# Changes to a minibinder against an ArsR-family regulator

The target is a bacterial DNA-binding transcriptional regulator of the ArsR family, and the binder is a helical protein of 68 residues.

Target sequence: MKTALGALGALSHESRLAAFRQLVQAGPDGMSVGELREKLELPPATLTAHLNVLRGASLVHDQREGRVIRVRANYLQMNALLAYLTENCCAGVETCTPAAACTPRPKGARR

Starting design: MSEEEVKELAKEIAKLVDNLAKGNPEAQKAREEVKELAKEVMEKGSEEAVRKARRIAAKAFRKVMFGN

This is the structural model for those sequences.
Amino acid sequence: MKTALGALGALSHESRLAAFRQLVQAGPDGMSVGELREKLELPPATLTAHLNVLRGASLVHDQREGRVIRVRANYLQMNALLAYLTENCCAGVETCTPAAACTPRPKGARR
Amino acid sequence: MSEEEVKELAKEIAKLVDNLAKGNPEAQKAREEVKELAKEVMEKGSEEAVRKARRIAAKAFRKVMFGN
Repeated sequence: MKTALGALGALSHESRLAAFRQLVQAGPDGMSVGELREKLELPPATLTAHLNVLRGASLVHDQREGRVIRVRANYLQMNALLAYLTENCCAGVETCTPAAACTPRPKGARR
Repeated sequence: MSEEEVKELAKEIAKLVDNLAKGNPEAQKAREEVKELAKEVMEKGSEEAVRKARRIAAKAFRKVMFGN
């Protein structure tokens, strides 16, 4: 519950949701901060602040690659949010299973 | 869950779905449905209404993030 509320709060901003969606769609390798900034057309300080909020909610991870910071979506945390949201949604319905949760896909995976 | 927790959860779900619907037409119906359910939660503290809002939010989230 508390973890789910934190994730919901972190995604309750247009720019933070857009940033997270880009990282999820980039796949397990994520994106550099520079690539993400260019894609979203955000000022650097604005993106930094939003990424800090996403980090605080454990929705993203950083990896320093020399002078470049690479950001990845935390798929485990996203799946935990989805699992929380779908809890008890399947009263007598077969189509509501945990297997429908967001699982990272290999490169070239169907969208 | 306490009534306060149910209302807090409903508010956060409504915010998420509202943001999902911005620029994503596939979530517009979800936005309207969650808005009405959140009103019910604020008026009655209905756990049933918040559970329905959670299901709708999960479906909309999957559609926006993965295209289904």

The binder meets the target with its first and third helices. From helix 1, Leu9, Leu16 and Leu20 lie against the target's Leu5, Leu8, Leu11, Leu17 and Tyr84. Binder Asn19 hydrogen-bonds to the backbone of target Ser12, and binder Lys22 forms a salt bridge with target Glu14. From helix 3, Phe61, Met65 and Phe66 cover a largely hydrophobic surface that includes the target's Phe20, Val24, Met78 and Leu82. Binder Arg54 hydrogen-bonds to the backbone of target Tyr84.

Every structure and outcome here comes from computational prediction, with nothing measured in the lab. Each mutant is built on the best design so far, the incumbent, and compared with it.

## 1. Glu5Leu

Glu5Leu does essentially nothing to predicted binding. Near the start of helix 1, the glutamate touches target Met1, and leucine keeps that contact while also reaching target Leu5. The extra hydrophobic contact seems to count for little at this edge of the interface, so Glu5 stays.

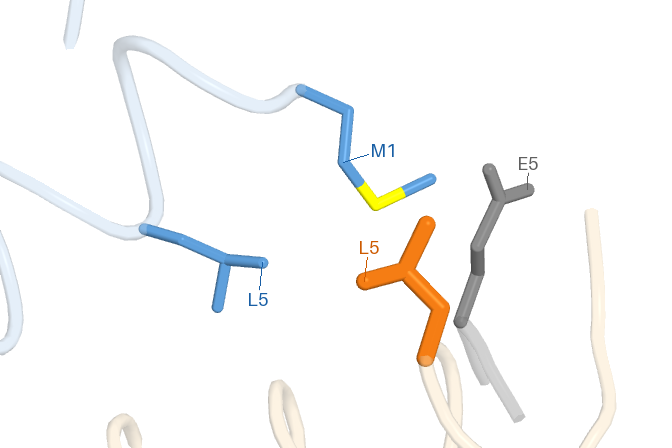
Glu5Leu beside target Met1 and Leu5, with the old side chain in gray, the new one in orange and target residues in blue. Here and below, any dashes link polar atoms that lie close in one sampled model; some don't hold up in repeat predictions, and the text doesn't count them.

## 2. Asn19Ala

Applied to the incumbent, Asn19Ala is predicted to favor binding. Alanine gives up the asparagine's hydrogen bond to target Ser12 but rests against the target's Ser12 and His13 loop. Binder Leu16 gains a backbone hydrogen bond to that serine, while a few contacts elsewhere lapse. A smaller side chain may let helix 1 settle better against the loop. Ala19 is carried forward.

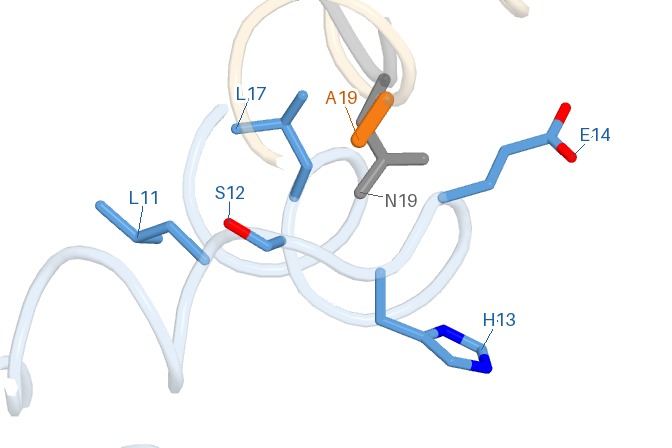
Asn19Ala near target Ser12, His13 and Glu14.

## 3. Arg54Lys

Introduced into this binder, Arg54Lys is a predicted improvement. Both residues at this helix 3 position hydrogen-bond to the backbone of target Tyr84 and touch target Leu85, and lysine also lies against Tyr84 itself. Its slimmer tip may fit better while preserving the charge and the bond. Lys54 joins the incumbent.

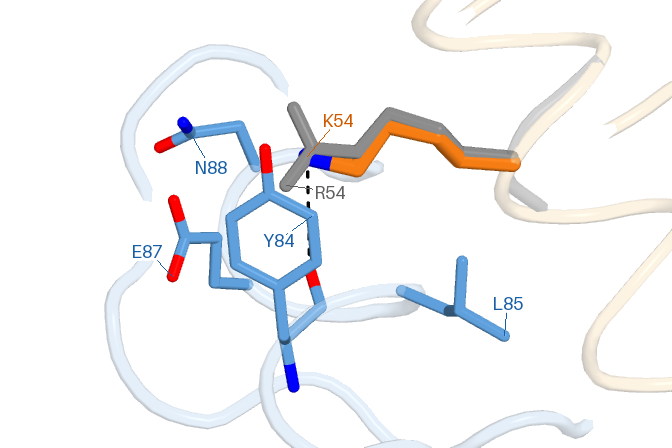
Arg54Lys with target Tyr84, Leu85, Glu87 and Asn88.

## 4. Ala19Val + Asn68Gly

The Ala19Val + Asn68Gly mutant has modelled binding on par with the incumbent's. Valine extends the contacts at position 19 from target Ser12 and His13 to Glu14 and Leu17. The binder's last residue makes no lasting contact in either form. A small branched side chain appears tolerable at 19, but neither change is kept.

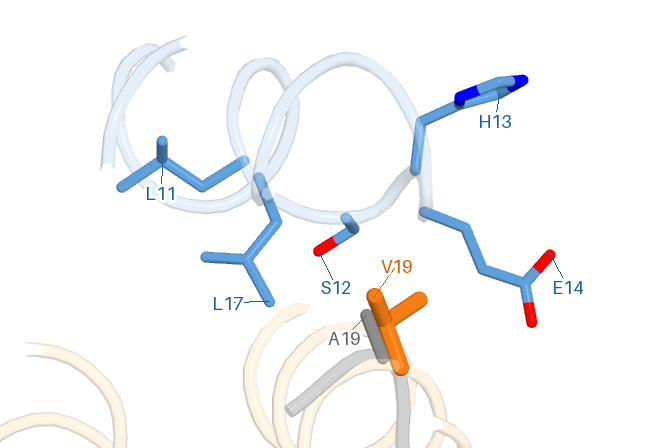
Ala19Val among target Ser12, His13, Glu14 and Leu17.

## 5. Ala19Tyr

Modelling suggests that, with Ala19Tyr, the binder loses affinity. Tyrosine keeps alanine's contacts and adds target Glu14. Binder Glu12 trades its contact with target Leu8 for a backbone hydrogen bond to target Ser12, and binder Lys54 gains a salt bridge with target Glu87. Despite these additions, the ring may be too bulky for helix 1 to sit as before. Ala19 remains.

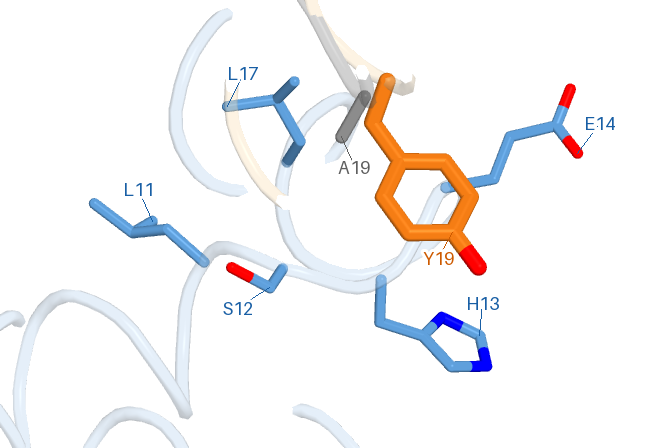
Ala19Tyr beside target Ser12, His13 and Glu14.

## 6. Gly23Tyr

Gly23Tyr leaves predicted binding about where it is. The helix 1 glycine only grazes target Glu14, whereas tyrosine reaches target Arg21. Meanwhile, binder Ala19 comes away from the target's loop and binder Met65 loses a backbone hydrogen bond to target Gln25. Gains and losses may cancel, and the change is dropped.

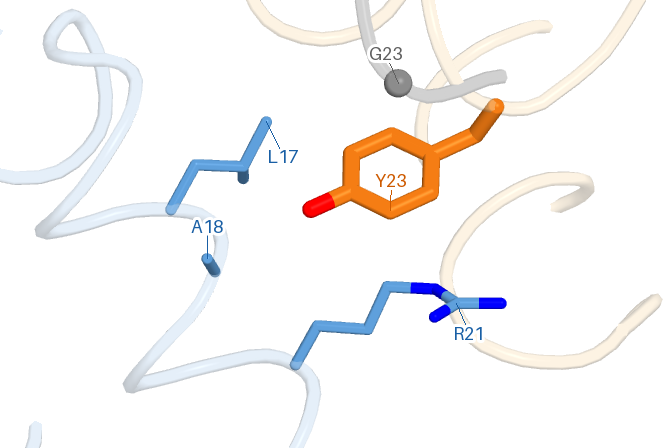
Gly23Tyr near target Leu17, Ala18 and Arg21, with the old binder overlaid on the new pose.

## 7. Lys22Arg + Val64Tyr

Together, Lys22Arg + Val64Tyr favor binding in the model. Arginine touches target Glu14 just as lysine does. On helix 3, tyrosine retains valine's backbone hydrogen bond to target Arg21, lays its side chain against target Leu17 and Arg21, and hydrogen-bonds to the backbone of target Ala18. A ring with a polar tip suits such a mixed surface, though this pair cannot isolate its contribution. Both changes are adopted.

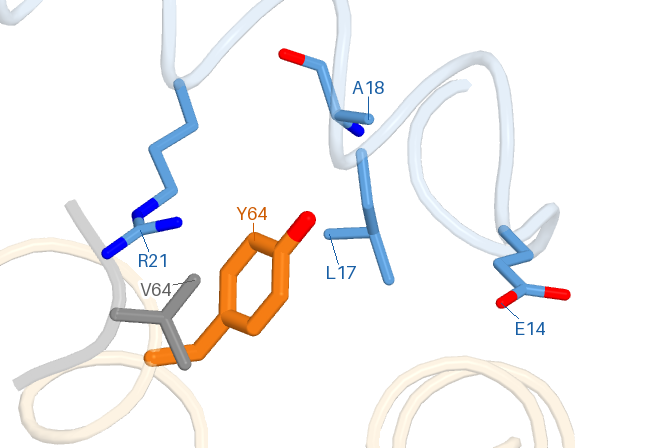
Val64Tyr with target Leu17, Ala18 and Arg21.

## 8. Glu5Phe + Arg62Pro

Glu5Phe + Arg62Pro is a large setback for predicted binding. In the incumbent, Glu5 touches target Met1 and Arg62 has no persistent partner. The mutant cannot be placed reliably on the target, so its contacts are unknown. Proline lacks the backbone hydrogen a helix needs and could distort helix 3 beside binder Phe61, although the phenylalanine at 5 may contribute too. Both are discarded.

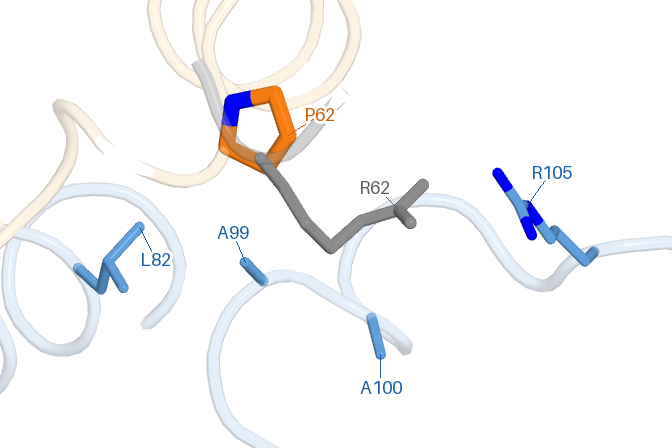
Arg62Pro near target Leu82, with the mutant overlaid on the earlier design's pose.

## 9. Ile13Gln

The computed binding of Ile13Gln is weaker than the incumbent's. Isoleucine only brushes target Leu8, glutamine makes no regular target contact, and binder Phe61 picks up target Leu81. These small shifts hardly explain the loss. Possibly the hydrophobic side chain supports helix 1 within the binder's own fold. Ile13 is retained.

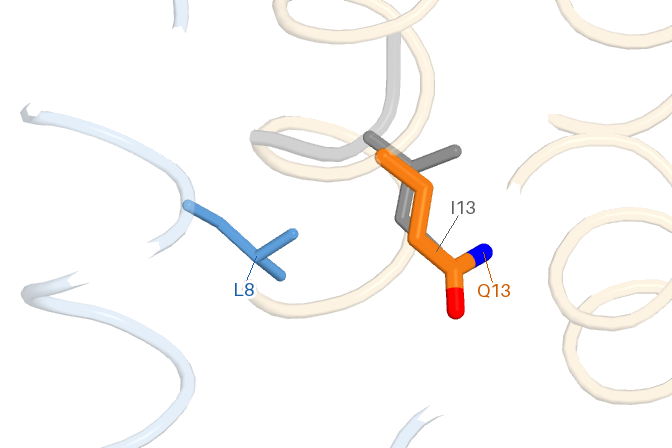
Ile13Gln near target Leu8.

## 10. Leu16Tyr

With Leu16Tyr, the binder is predicted to retain its affinity. Both side chains rest on target Leu8 and Leu11, and the backbone hydrogen bond to target Ser12 persists. This hydrophobic patch appears to accept a ring without rewarding it, so Leu16 stays.

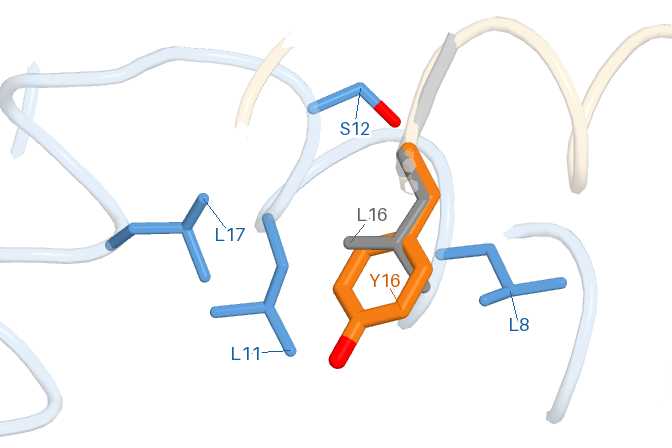
Leu16Tyr against target Leu8, Leu11 and Ser12.

## 11. Ala19Arg + Lys54Ala

Ala19Arg + Lys54Ala reduces predicted binding. Arginine at 19 touches target Ser12 but no longer His13, and binder Arg22 loses target Glu14. Alanine at 54 keeps target Leu85 but gives up both the contact and the hydrogen bond with Tyr84. Crowding at the loop, the missing bond or both could be responsible. The incumbent stands.

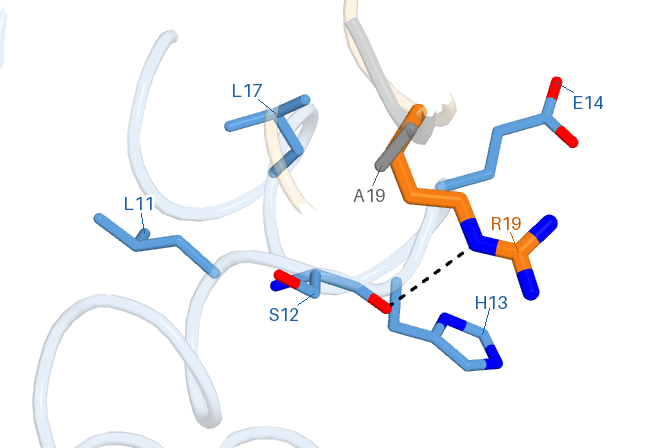
Ala19Arg beside target Ser12, His13 and Glu14.

## 12. Gly23Ala + Asn68Gln

Applied to the incumbent, Gly23Ala + Asn68Gln is expected to favor binding. Alanine makes a faint contact with target Glu14 where glycine now has none, and position 68 still has no regular partner. The contacts explain little. Alanine may steady helix 1, since it favors helices more than glycine does, but neither change is tested alone. Both go forward.

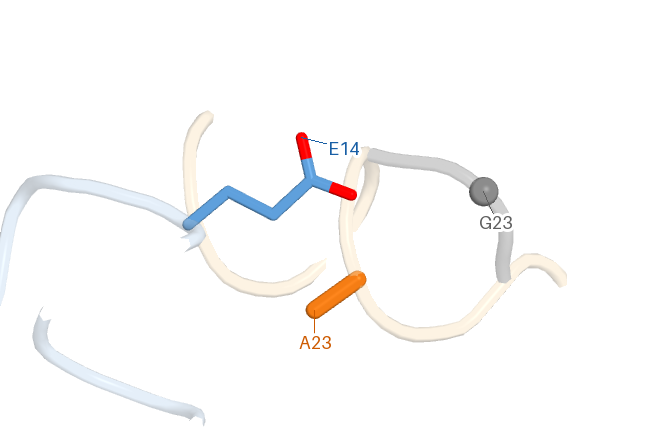
Gly23Ala near target Glu14, with the old binder overlaid on the new pose.

## 13. Ala19Leu + Lys54Leu

Introduced together, Ala19Leu + Lys54Leu are a major predicted setback. Leu19 adds target Glu14, while binder Leu16 shifts from target Leu8 toward Leu17 and loses its backbone hydrogen bond to target Ser12. Leu54 touches target Leu85, but its side chain cannot hydrogen-bond to Tyr84. As in mutant 11, bulk at 19 coincides with a lost bond at 54, so their effects cannot be separated. Neither is kept.

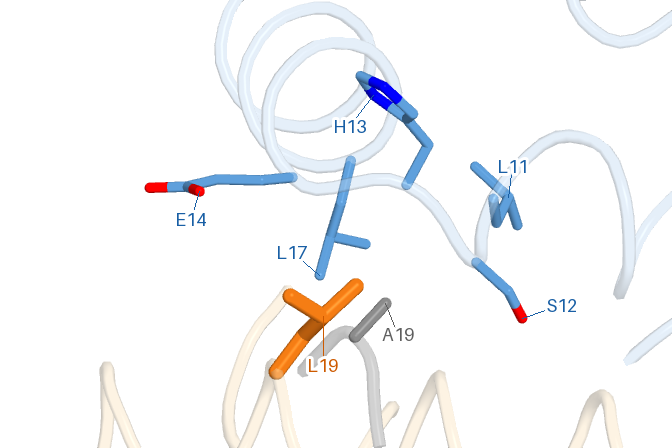
Ala19Leu with target Ser12, His13, Glu14 and Leu17.

## 14. Leu16Phe + Arg22Lys

The Leu16Phe + Arg22Lys mutant is predicted to bind about as well as the incumbent. Phenylalanine preserves leucine's contacts with target Leu8, Leu11 and Ser12, and lysine still meets target Glu14, though binder Glu12 loses target Leu8. That lysine can return without evident cost hints that Tyr64 matters more in mutant 7. The incumbent is unchanged.

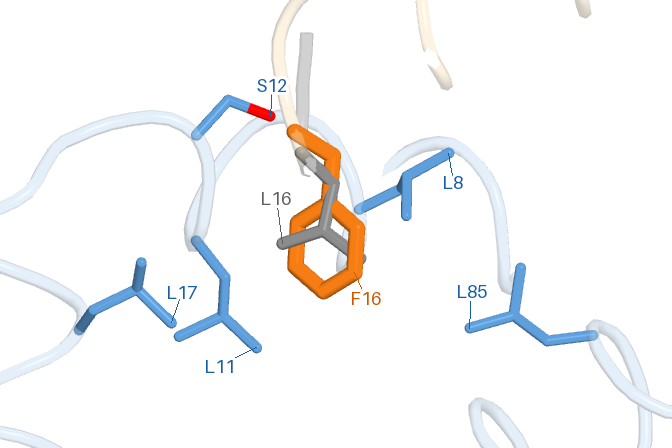
Leu16Phe against target Leu8, Leu11 and Ser12.

## 15. Ala23Arg + Tyr64Ile

Modelling suggests that, with Ala23Arg + Tyr64Ile, the binder loses a great deal of affinity. Arg23 makes fuller contact with target Glu14. Ile64 keeps the backbone hydrogen bond to target Arg21 but no longer covers Leu17 or Arg21, and binder Phe61 and Met65 lose target Leu17 and Val24, respectively. Removing the ring plausibly loosens this end of helix 3, though Arg23 may share responsibility. Ala23 and Tyr64 remain.

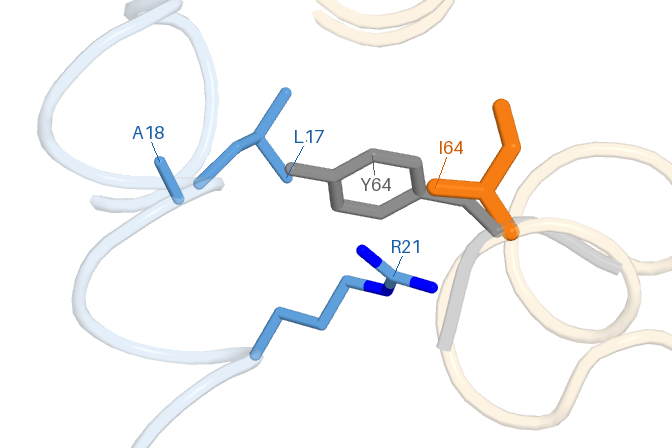
Tyr64Ile near target Leu17, Ala18 and Arg21.

## 16. Glu12Ser + Leu16Met

Glu12Ser + Leu16Met improves predicted binding. Serine keeps the glutamate's contact with target Leu8 but not Leu5. Methionine reproduces leucine's contacts with target Leu8 and Leu11 and its backbone hydrogen bond to target Ser12, while binder Met65 loses target Val24. No new contact explains the gain. Removing a charge beside the target's leucines could help, as could methionine's flexibility. Both changes are kept.

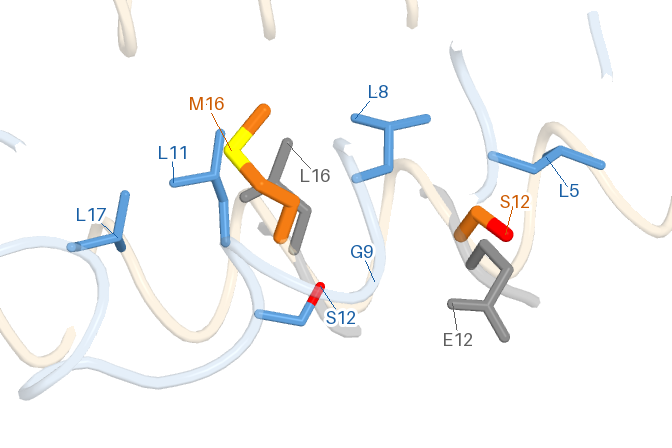
Glu12Ser and Leu16Met with target Leu5, Leu8, Leu11 and Ser12.

## The final design

Mutant 16 is the best design overall, with a confidently modelled interface and predicted binding far better than at the start. It carries Glu12Ser + Leu16Met + Asn19Ala + Lys22Arg + Gly23Ala + Arg54Lys + Val64Tyr + Asn68Gln.

Final sequence: MSEEEVKELAKSIAKMVDALARANPEAQKAREEVKELAKEVMEKGSEEAVRKAKRIAAKAFRKYMFGQ

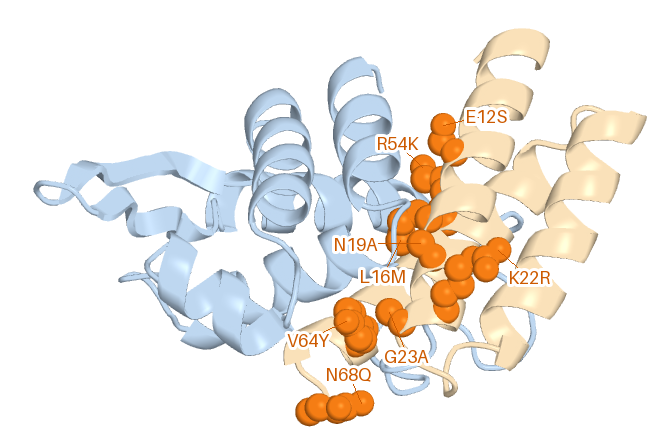
The final complex, with the target in pale blue, the binder in pale orange and the side chains that differ from the start as orange spheres.

## What this target wants from a binder

The predictions favor two intact helices covering the target's hydrophobic surface. On binder helix 1, Leu9, Met16 and Leu20 meet the target's Leu5, Leu8, Leu11 and Leu17. Position 16 accepts several large hydrophobic side chains, with methionine doing best when paired with serine at 12. Position 19, facing the target's Ser12 and His13 loop, does best with a small residue such as alanine. Either arginine or lysine appears to serve at 22, opposite target Glu14, with alanine beside it at 23.

On binder helix 3, the models favor lysine at 54, which hydrogen-bonds to the backbone of target Tyr84, and tyrosine at 64, which covers target Leu17 and Arg21. Phe61, Met65 and Phe66 supply much of the remaining hydrophobic contact, though they are never varied.

The predictions argue against a bulky ring at 19 and glutamine in place of Ile13. On the less certain evidence of paired changes, they also disfavor other large residues at 19, losing the hydrogen bond at 54, removing the ring at 64 and putting proline in helix 3. Extra contacts alone are no guarantee of better predicted binding.